Engineer: A protein surface mixes greasy patches with charged groups, and a binder has to cover the former without leaving the latter stranded from water. How does a nanobody manage that on 8-oxo-dGTP diphosphatase from the Terrabacteria group?

The target sequence, possibly a single domain, is: MITVVVALIEKDNKYLIARRSTGSQDVLGKWEFPGGKVENDETEEHAIEREIKEEFEIDIKAIRFLTNNVCEYPSKTIDLRLYECKYLSGEFHLHDHSEYLFVDKNEFINYDLCPTDIPLAEFVKEKRK

The starting nanobody, numbered sequentially rather than by an antibody scheme, is: DVQLQESGGGSVQAGGSLTLSCTASGLVSRLRFVGWYRQAPGKERELIATIFSGDLKSYKDSVQGRFIITRDNTGDNTKSTVTLQMNRLKPEDTAVYYCNTRLIGRRESTWGQGTRVTVSS

Co-folded model of the target and the binder:
């Protein structure tokens, strides 16, 4: 099982989603909560902070684990883990994404999300706090 | 448009199994995904299993390894059936189970009427 961490980054009661410009054909041009694989000897919190810095050149703080989605592909299983994160500083510079938006949690359904992010978006929509 | 009908709910002892079915009719070739939600008394509705195109599946931790979502693509192209095989049931699995889908290119989801599952100890 491969562990992948993804960030729920909040600003002014809206949440970051970003549109992929790299990757396999089934995800290219789709929206996601950004993140990446946890590396050896790395905490999940450090991994998400590192991935977001690499992908967007911004600084975030991982606050807490929210939920996960265990994704079963024919040849592998991925544990996709969502973290609540706080934006700290920096200007966005995109490296693996063509665009980003901060969107209201009730509007995620208007975006063509990567399939495995859909359960995470539904969790966020239903979360009271 | 598409319509969903759940079936297979009922009462079972803890440790038992049930199979739920969700039959979609109408524009079934355009289904983006089929998801199973459940709502326990006094709780928020939660998404527990999803099947996407290409046999990609996902599960919430609480059901992973016990529940199996599958799509039956045999039969005519005007209907599609998704099943949820629920094994090693616990009293905590007691809930109304709903299937849900969204058509490709549509914003609104389609919901079934729900089917009740009761697991007694």
């Amino acid at each position: 099982m491969i562990t992948v961490v993804v960030a729920l980054i909040e600003k002014d009661n809206k949440y970051l989603i970003a549109r992929r410009s790299t990757g396999s054909q089934d995800v290219l041009g789709k929206w996601e909560f950004p993140g990446g694989k946890v590396e050896n000897d790395e905490t999940e919190e450090h991994a998400i902070e590192r991935e977001i810095k690499e992908e967007f050149e911004i600084d975030i703080k991982a606050i807490r684990f929210l939920t996960n989605n265990v994704c079963e592909y024919p040849s592998k299983t991925i544990d996709l883990r969502l973290y609540e994160c706080k934006y700290l500083s920096g200007e966005f510079h995109l490296h693996d994404h063509s665009e980003y938006l901060f969107v209201d949690k009730n509007e995620f359904i208007n975006y063509d999300l990567c399939p495995t992010d859909i359960p995470l978006a539904e969790f966020v929509k239903e979360k009271r706090k | 448009d598409v319509q969903l009908q759940e079936s297979g709910g009922g009462s079972v002892q803890a440790g038992g199994s049930l199979t739920l079915s969700c039959t979609a009719s109408g524009l079934v070739s355009r289904l983006r995904f089929v998801g199973w939600y459940r709502q326990a008394p006094g709780k928020e509705r939660e998404l527990i299993a999803t099947i996407f195109s290409g046999d990609l599946k996902s599960y919430k931790d609480s059901v992973q390894g016990r529940f199996i979502i599958t799509r039956d693509n045999t039969g005519d192209n005007t209907k599609s059936t998704v099943t949820l095989q629920m094994n090693r049931l616990k009293p905590e699995d007691t809930a109304v189970y709903y299937c849900n889908t969204r058509l490709i290119g549509r914003r609104e989801s389609t919901w079934g009427q729900g089917t009740r599952v009761t697991v007694s100890s």

Analyst: Every structure and outcome here is a computed prediction, with no assay behind it. The starting nanobody has no reliable modelled position on the target. Each trial is compared with the parent, the best design so far.

Engineer: What does Arg32Tyr do in the binder's CDR1?

Analyst: It is predicted to diminish binding. An aromatic ring replaces a positive charge, but neither version settles on the target, so no contacts explain the drop.

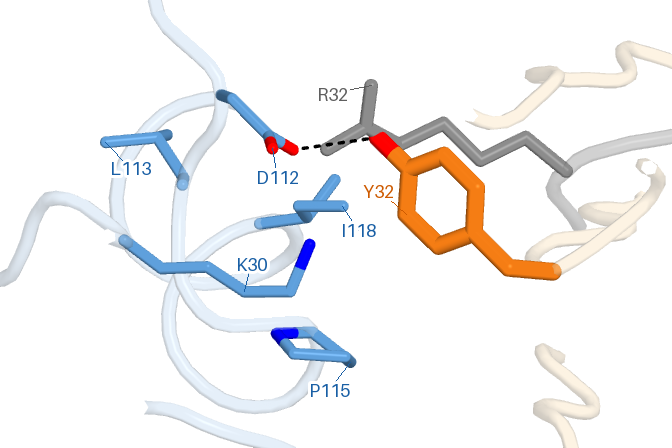
Arg32Tyr near target Leu113, Pro115 and Ile118, with the old side chain gray, the new one orange and target residues blue. These views use one predicted model apiece and draw its polar contacts as dashes; a bond that most other predictions lack is treated as absent in the text.

Engineer: And Leu56Glu, in CDR2?

Analyst: That mutation is predicted to be damaging. With leucine or the acid, the placement is too uncertain to say why.

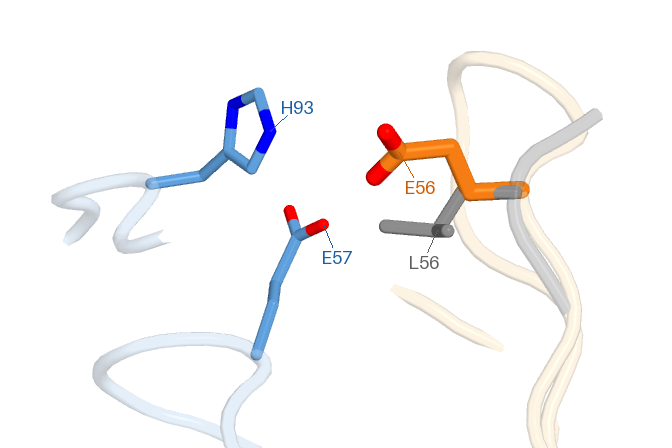
Leu56Glu, with target Glu57 and His93.

Engineer: What about the opposite charge, Leu56Arg?

Analyst: The variant is less likely to bind, by the model. Again there is no dependable interface to interpret.

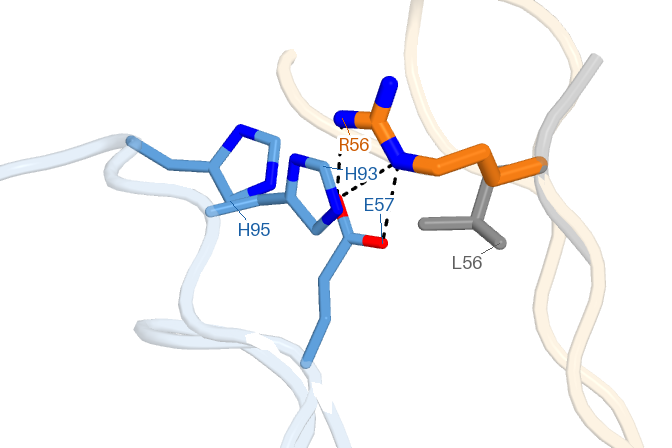
Leu56Arg, with target Glu57, His93 and His95.

Engineer: And removing the side chain, with Leu56Gly?

Analyst: Binding is predicted to diminish, and the position remains unresolved. Leucine fares better than either charge or glycine, and the starting design stays the parent.

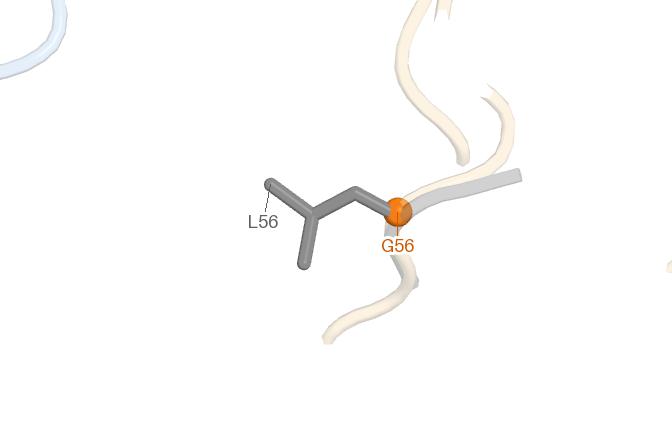
Leu56Gly, with no target residue close enough to draw.

Engineer: How does Arg102Ile fare in CDR3?

Analyst: It is predicted to boost binding greatly, and becomes the parent. The nanobody now adopts a defined position, with Ile102 lightly touching target Ile118 and Glu122, both helical residues. A compact hydrocarbon probably sits more easily beside Ile118 than a long, charged arginine that needs water or a polar partner.

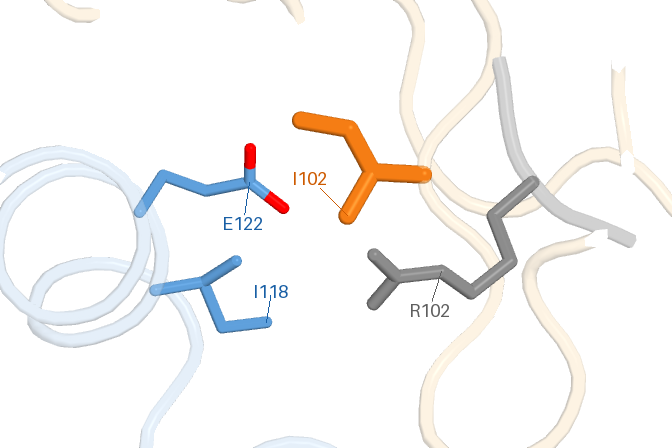
Arg102Ile, with target Ile118 and Glu122.

Engineer: What if Asp55Gly in CDR2 comes together with Ile102Arg?

Analyst: The pair is predicted to be severely damaging. In the parent, Asp55 rests against target Pro74 and Ile102 grazes the helix, whereas the variant has no reliable placement. Restoring arginine is a plausible cause, given the previous trial, but the glycine's share cannot be separated.

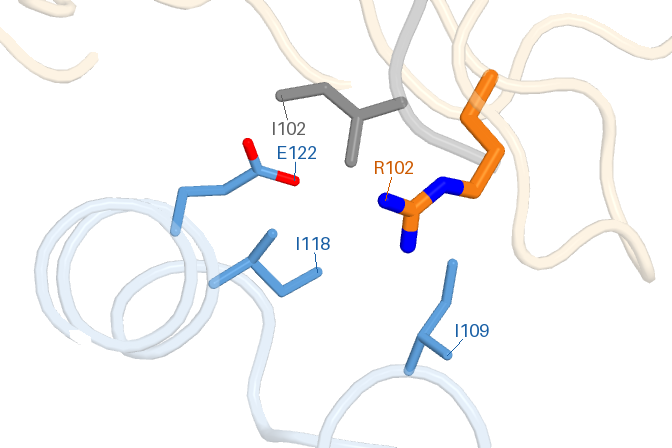
Ile102Arg, with target Ile109, Ile118 and Glu122.

Engineer: And Ile102Leu?

Analyst: This is predicted to be advantageous, and it is carried forward. Where isoleucine only brushes the target, Leu102 packs against Ile118 and Pro119, and binder Leu103 gains contact with target Lys125. Leucine branches one carbon farther from the backbone, which may fit this nonpolar patch better.

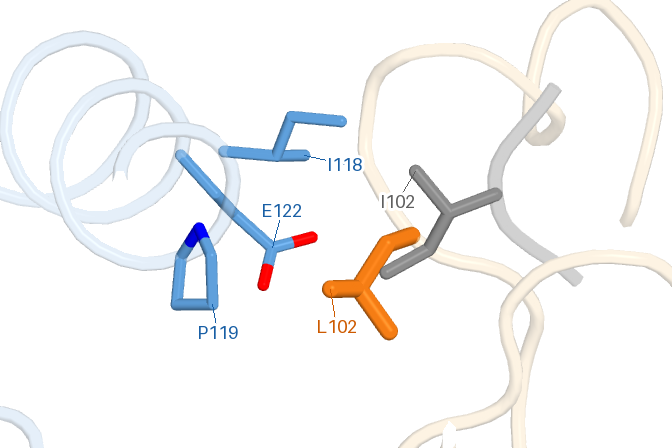
Ile102Leu, with target Ile118, Pro119 and Glu122.

Engineer: What comes of Phe52Tyr with Tyr59Phe, both in CDR2?

Analyst: Together they are predicted to boost binding, and both enter the parent. Phe52 lies against target Pro115 and Pro119. Tyr52 keeps Pro115, trades Pro119 for Thr116 and adds a hydrogen bond to Asn69. Either ring at binder position 59 packs against target Glu72, while its backbone bonds to that of Val70. The new hydrogen bond looks the likelier cause, though this trial alone cannot assign credit.

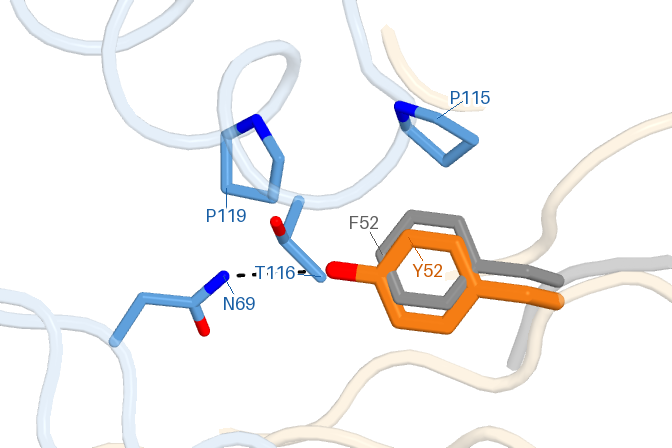
Phe52Tyr, with target Asn69, Pro115, Thr116 and Pro119.

Engineer: Back in CDR3, what about Gly105Tyr?

Analyst: By the model, that variant is far less likely to bind. Gly105 just grazes target Ile109, and with tyrosine the docking becomes uncertain. The ring may lack room, or the loop may need a backbone shape that glycine permits.

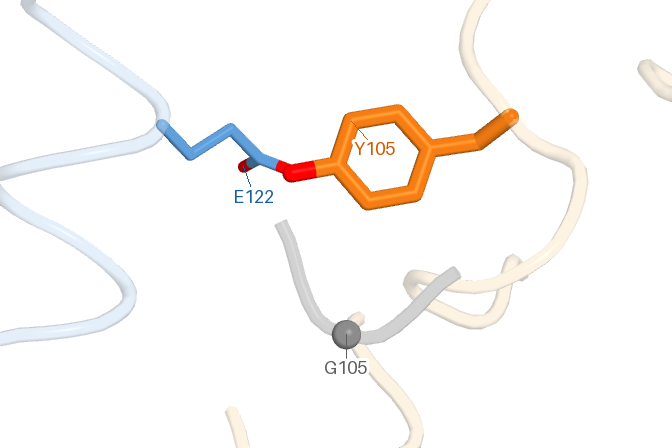
Gly105Tyr, with target Glu122.

Engineer: And Arg30Ser, in CDR1?

Analyst: It is predicted to be tolerated, with essentially no change. Neither residue holds a steady contact with the target, which may be why the charge is dispensable. Binder Ile104 gains a backbone hydrogen bond to target Glu122 without evident benefit, and the parent keeps Arg30.

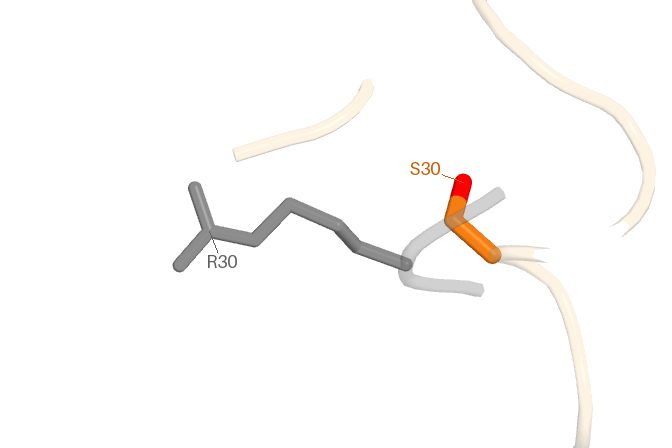
Arg30Ser, with no target residue close enough to draw.

Engineer: What happens with Tyr52Phe alone?

Analyst: Predicted binding diminishes sharply. The ring loses its bond to target Asn69 and shifts from Thr116 to Pro119. Binder Tyr37 and Leu103 also stop packing against target Glu122, and Leu102 leaves Pro119. This isolates the hydroxyl, which seems to help seat the whole interface. Nothing shows that Phe59 helps on its own.

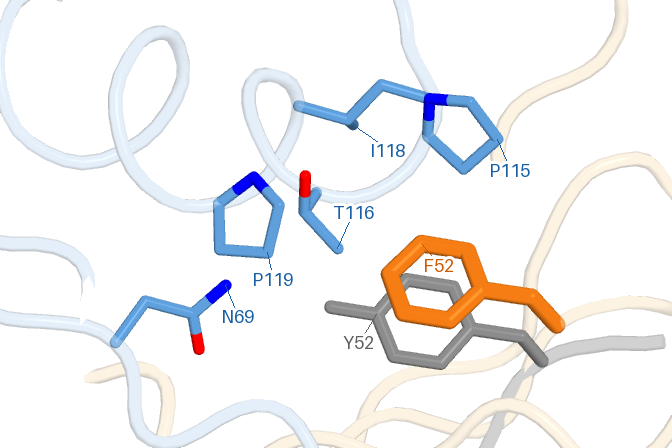
Tyr52Phe, with target Asn69, Pro115, Thr116, Ile118 and Pro119.

Engineer: How about Arg106Met, in CDR3?

Analyst: The predicted effect is about neutral, so the parent stands. Arg106 scarcely reaches target Ile109, while Met106 packs against it and makes a backbone hydrogen bond to Lys125. However, binder Ile104 loses its packing on target Ile118, so gain and loss may cancel.

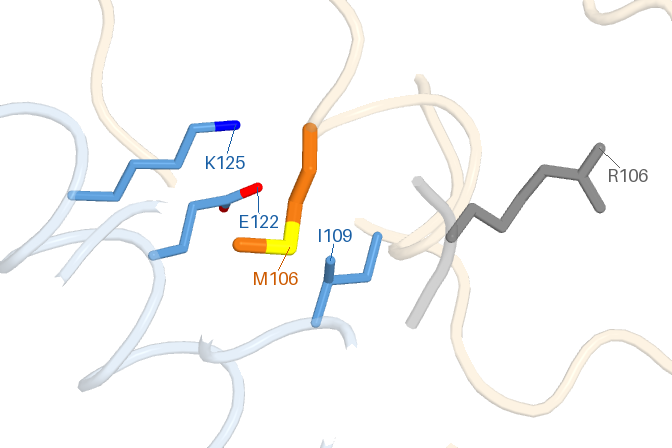
Arg106Met, with target Ile109, Glu122 and Lys125.

Engineer: And Leu56Ile combined with Arg107Val in CDR3?

Analyst: The combination is predicted to be very damaging. Leu56 spans target Tyr73 and Thr116, but isoleucine keeps only Tyr73. Valine loses the faint contact that Arg107 has with target Ile109. Branching close to the backbone may shorten the reach at position 56, although either mutation could be responsible.

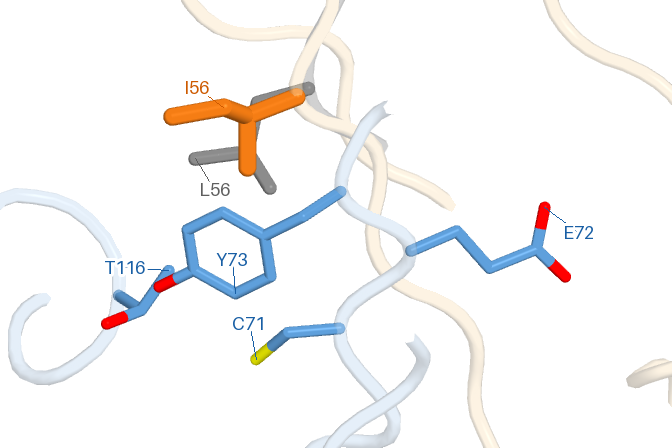
Leu56Ile, with target Cys71, Glu72, Tyr73 and Thr116.

Engineer: What does Leu56Glu do on the current parent?

Analyst: It is predicted to diminish binding steeply. Leucine's packing against target Tyr73 and Thr116 gives way to an unresolved complex. The spot probably wants a nonpolar side chain of the right reach, which also fits the earlier results with charges and glycine.

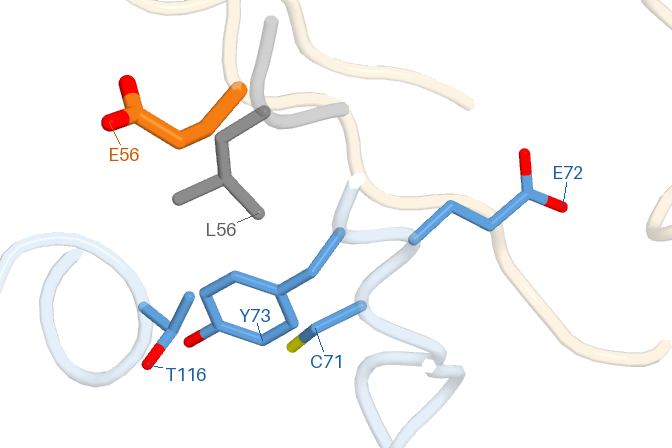
Leu56Glu, with target Cys71, Glu72, Tyr73 and Thr116.

Engineer: What about Leu103Gly, in CDR3?

Analyst: The model makes this variant much less likely to bind. Leu103 packs against target Glu122 and Glu126 and bonds to Glu122 through its backbone, while the glycine version has no settled position. Glycine could in principle keep that bond, so lost packing or a looser loop is the likelier explanation.

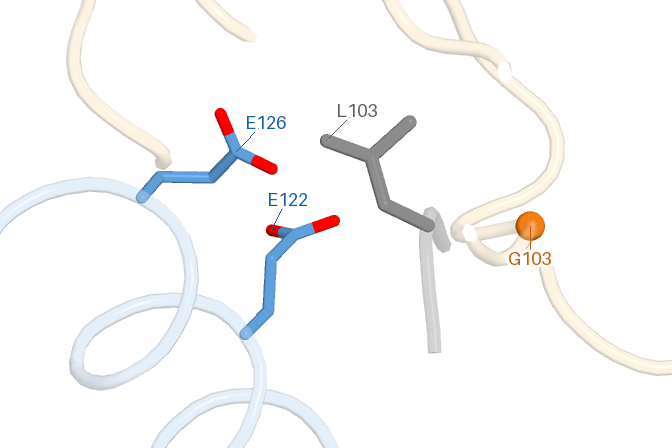
Leu103Gly, with target Glu122 and Glu126.

Engineer: And Tyr52Val together with Ile104Pro?

Analyst: A large loss of binding is predicted, and no dependable placement remains. Valine lacks the ring and hydroxyl with which Tyr52 meets target Pro115, Thr116 and Asn69. Proline constrains CDR3 and replaces Ile104, which nestles among target Phe108, Ile118, Ala121, Glu122 and Lys125. Either change could account for the result.

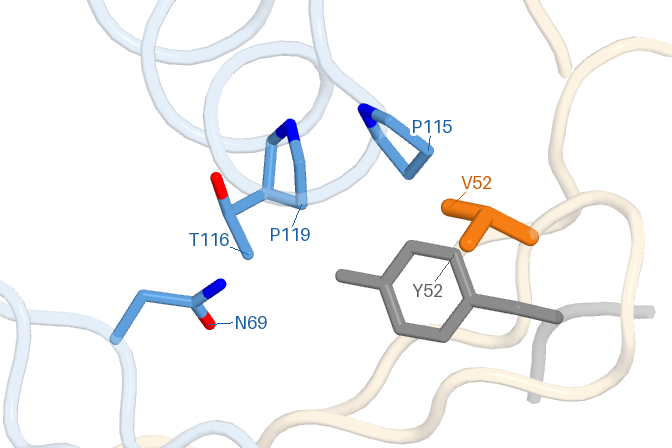
Tyr52Val, with target Asn69, Pro115, Thr116 and Pro119.

Engineer: How does Leu103His fare?

Analyst: It is predicted to be strongly damaging. Leucine's contacts with target Glu122 and Glu126 give way to an uncertain placement, even though histidine can hydrogen-bond to acids. Taken with the glycine result, this suggests that the position needs aliphatic bulk, perhaps against the glutamates' hydrocarbon stems.

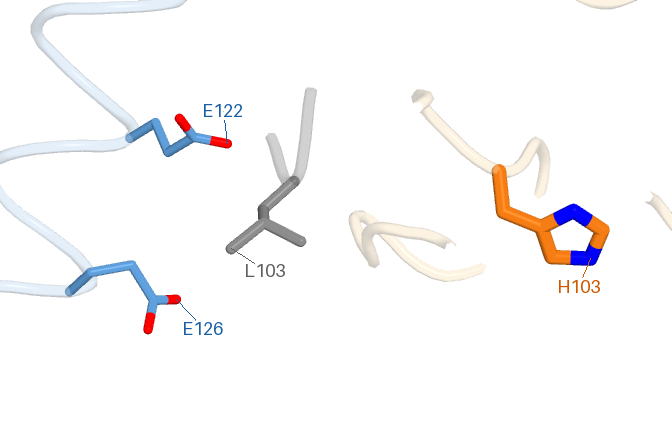
Leu103His, with target Glu122 and Glu126.

Engineer: Which design is best overall?

Analyst: The one carrying Phe52Tyr, Tyr59Phe and Arg102Leu. It has a confidently modelled interface and is predicted to be far more likely to bind than the start.

Its sequence is: DVQLQESGGGSVQAGGSLTLSCTASGLVSRLRFVGWYRQAPGKERELIATIYSGDLKSFKDSVQGRFIITRDNTGDNTKSTVTLQMNRLKPEDTAVYYCNTLLIGRRESTWGQGTRVTVSS

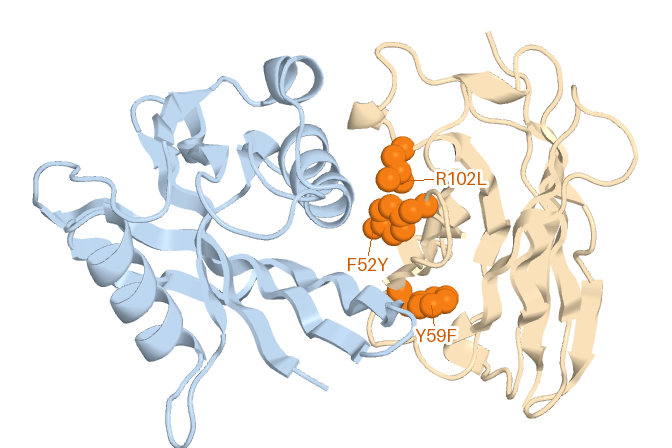
The whole final complex, with the target pale blue, the binder pale orange and side chains that differ from the start as orange spheres.

Engineer: So what does this target want from a binder?

Analyst: The predictions favor aliphatic side chains in CDR3 against the target's helical face: Leu102 on Ile118 and Pro119, Leu103 on Glu122 and Glu126, and Ile104 reaching Phe108 and Ala121. In CDR2 they favor Tyr52, whose ring covers target Pro115 while its hydroxyl meets Asn69, and Leu56 across target Tyr73 and Thr116.

The modelled interface also pairs the backbones of binder Lys57 and Phe59 with the target strand at Glu72 and Val70. From the framework, Tyr37 hydrogen-bonds to target Glu122 and Glu44 forms a salt bridge with Lys127, though no trial mutates those two.

Binder positions 30 and 106 appear to have some freedom. The predictions argue against arginine at 102, charge or glycine at 56, glycine or histidine at 103, a bulky ring at 105, and losing the hydroxyl at 52.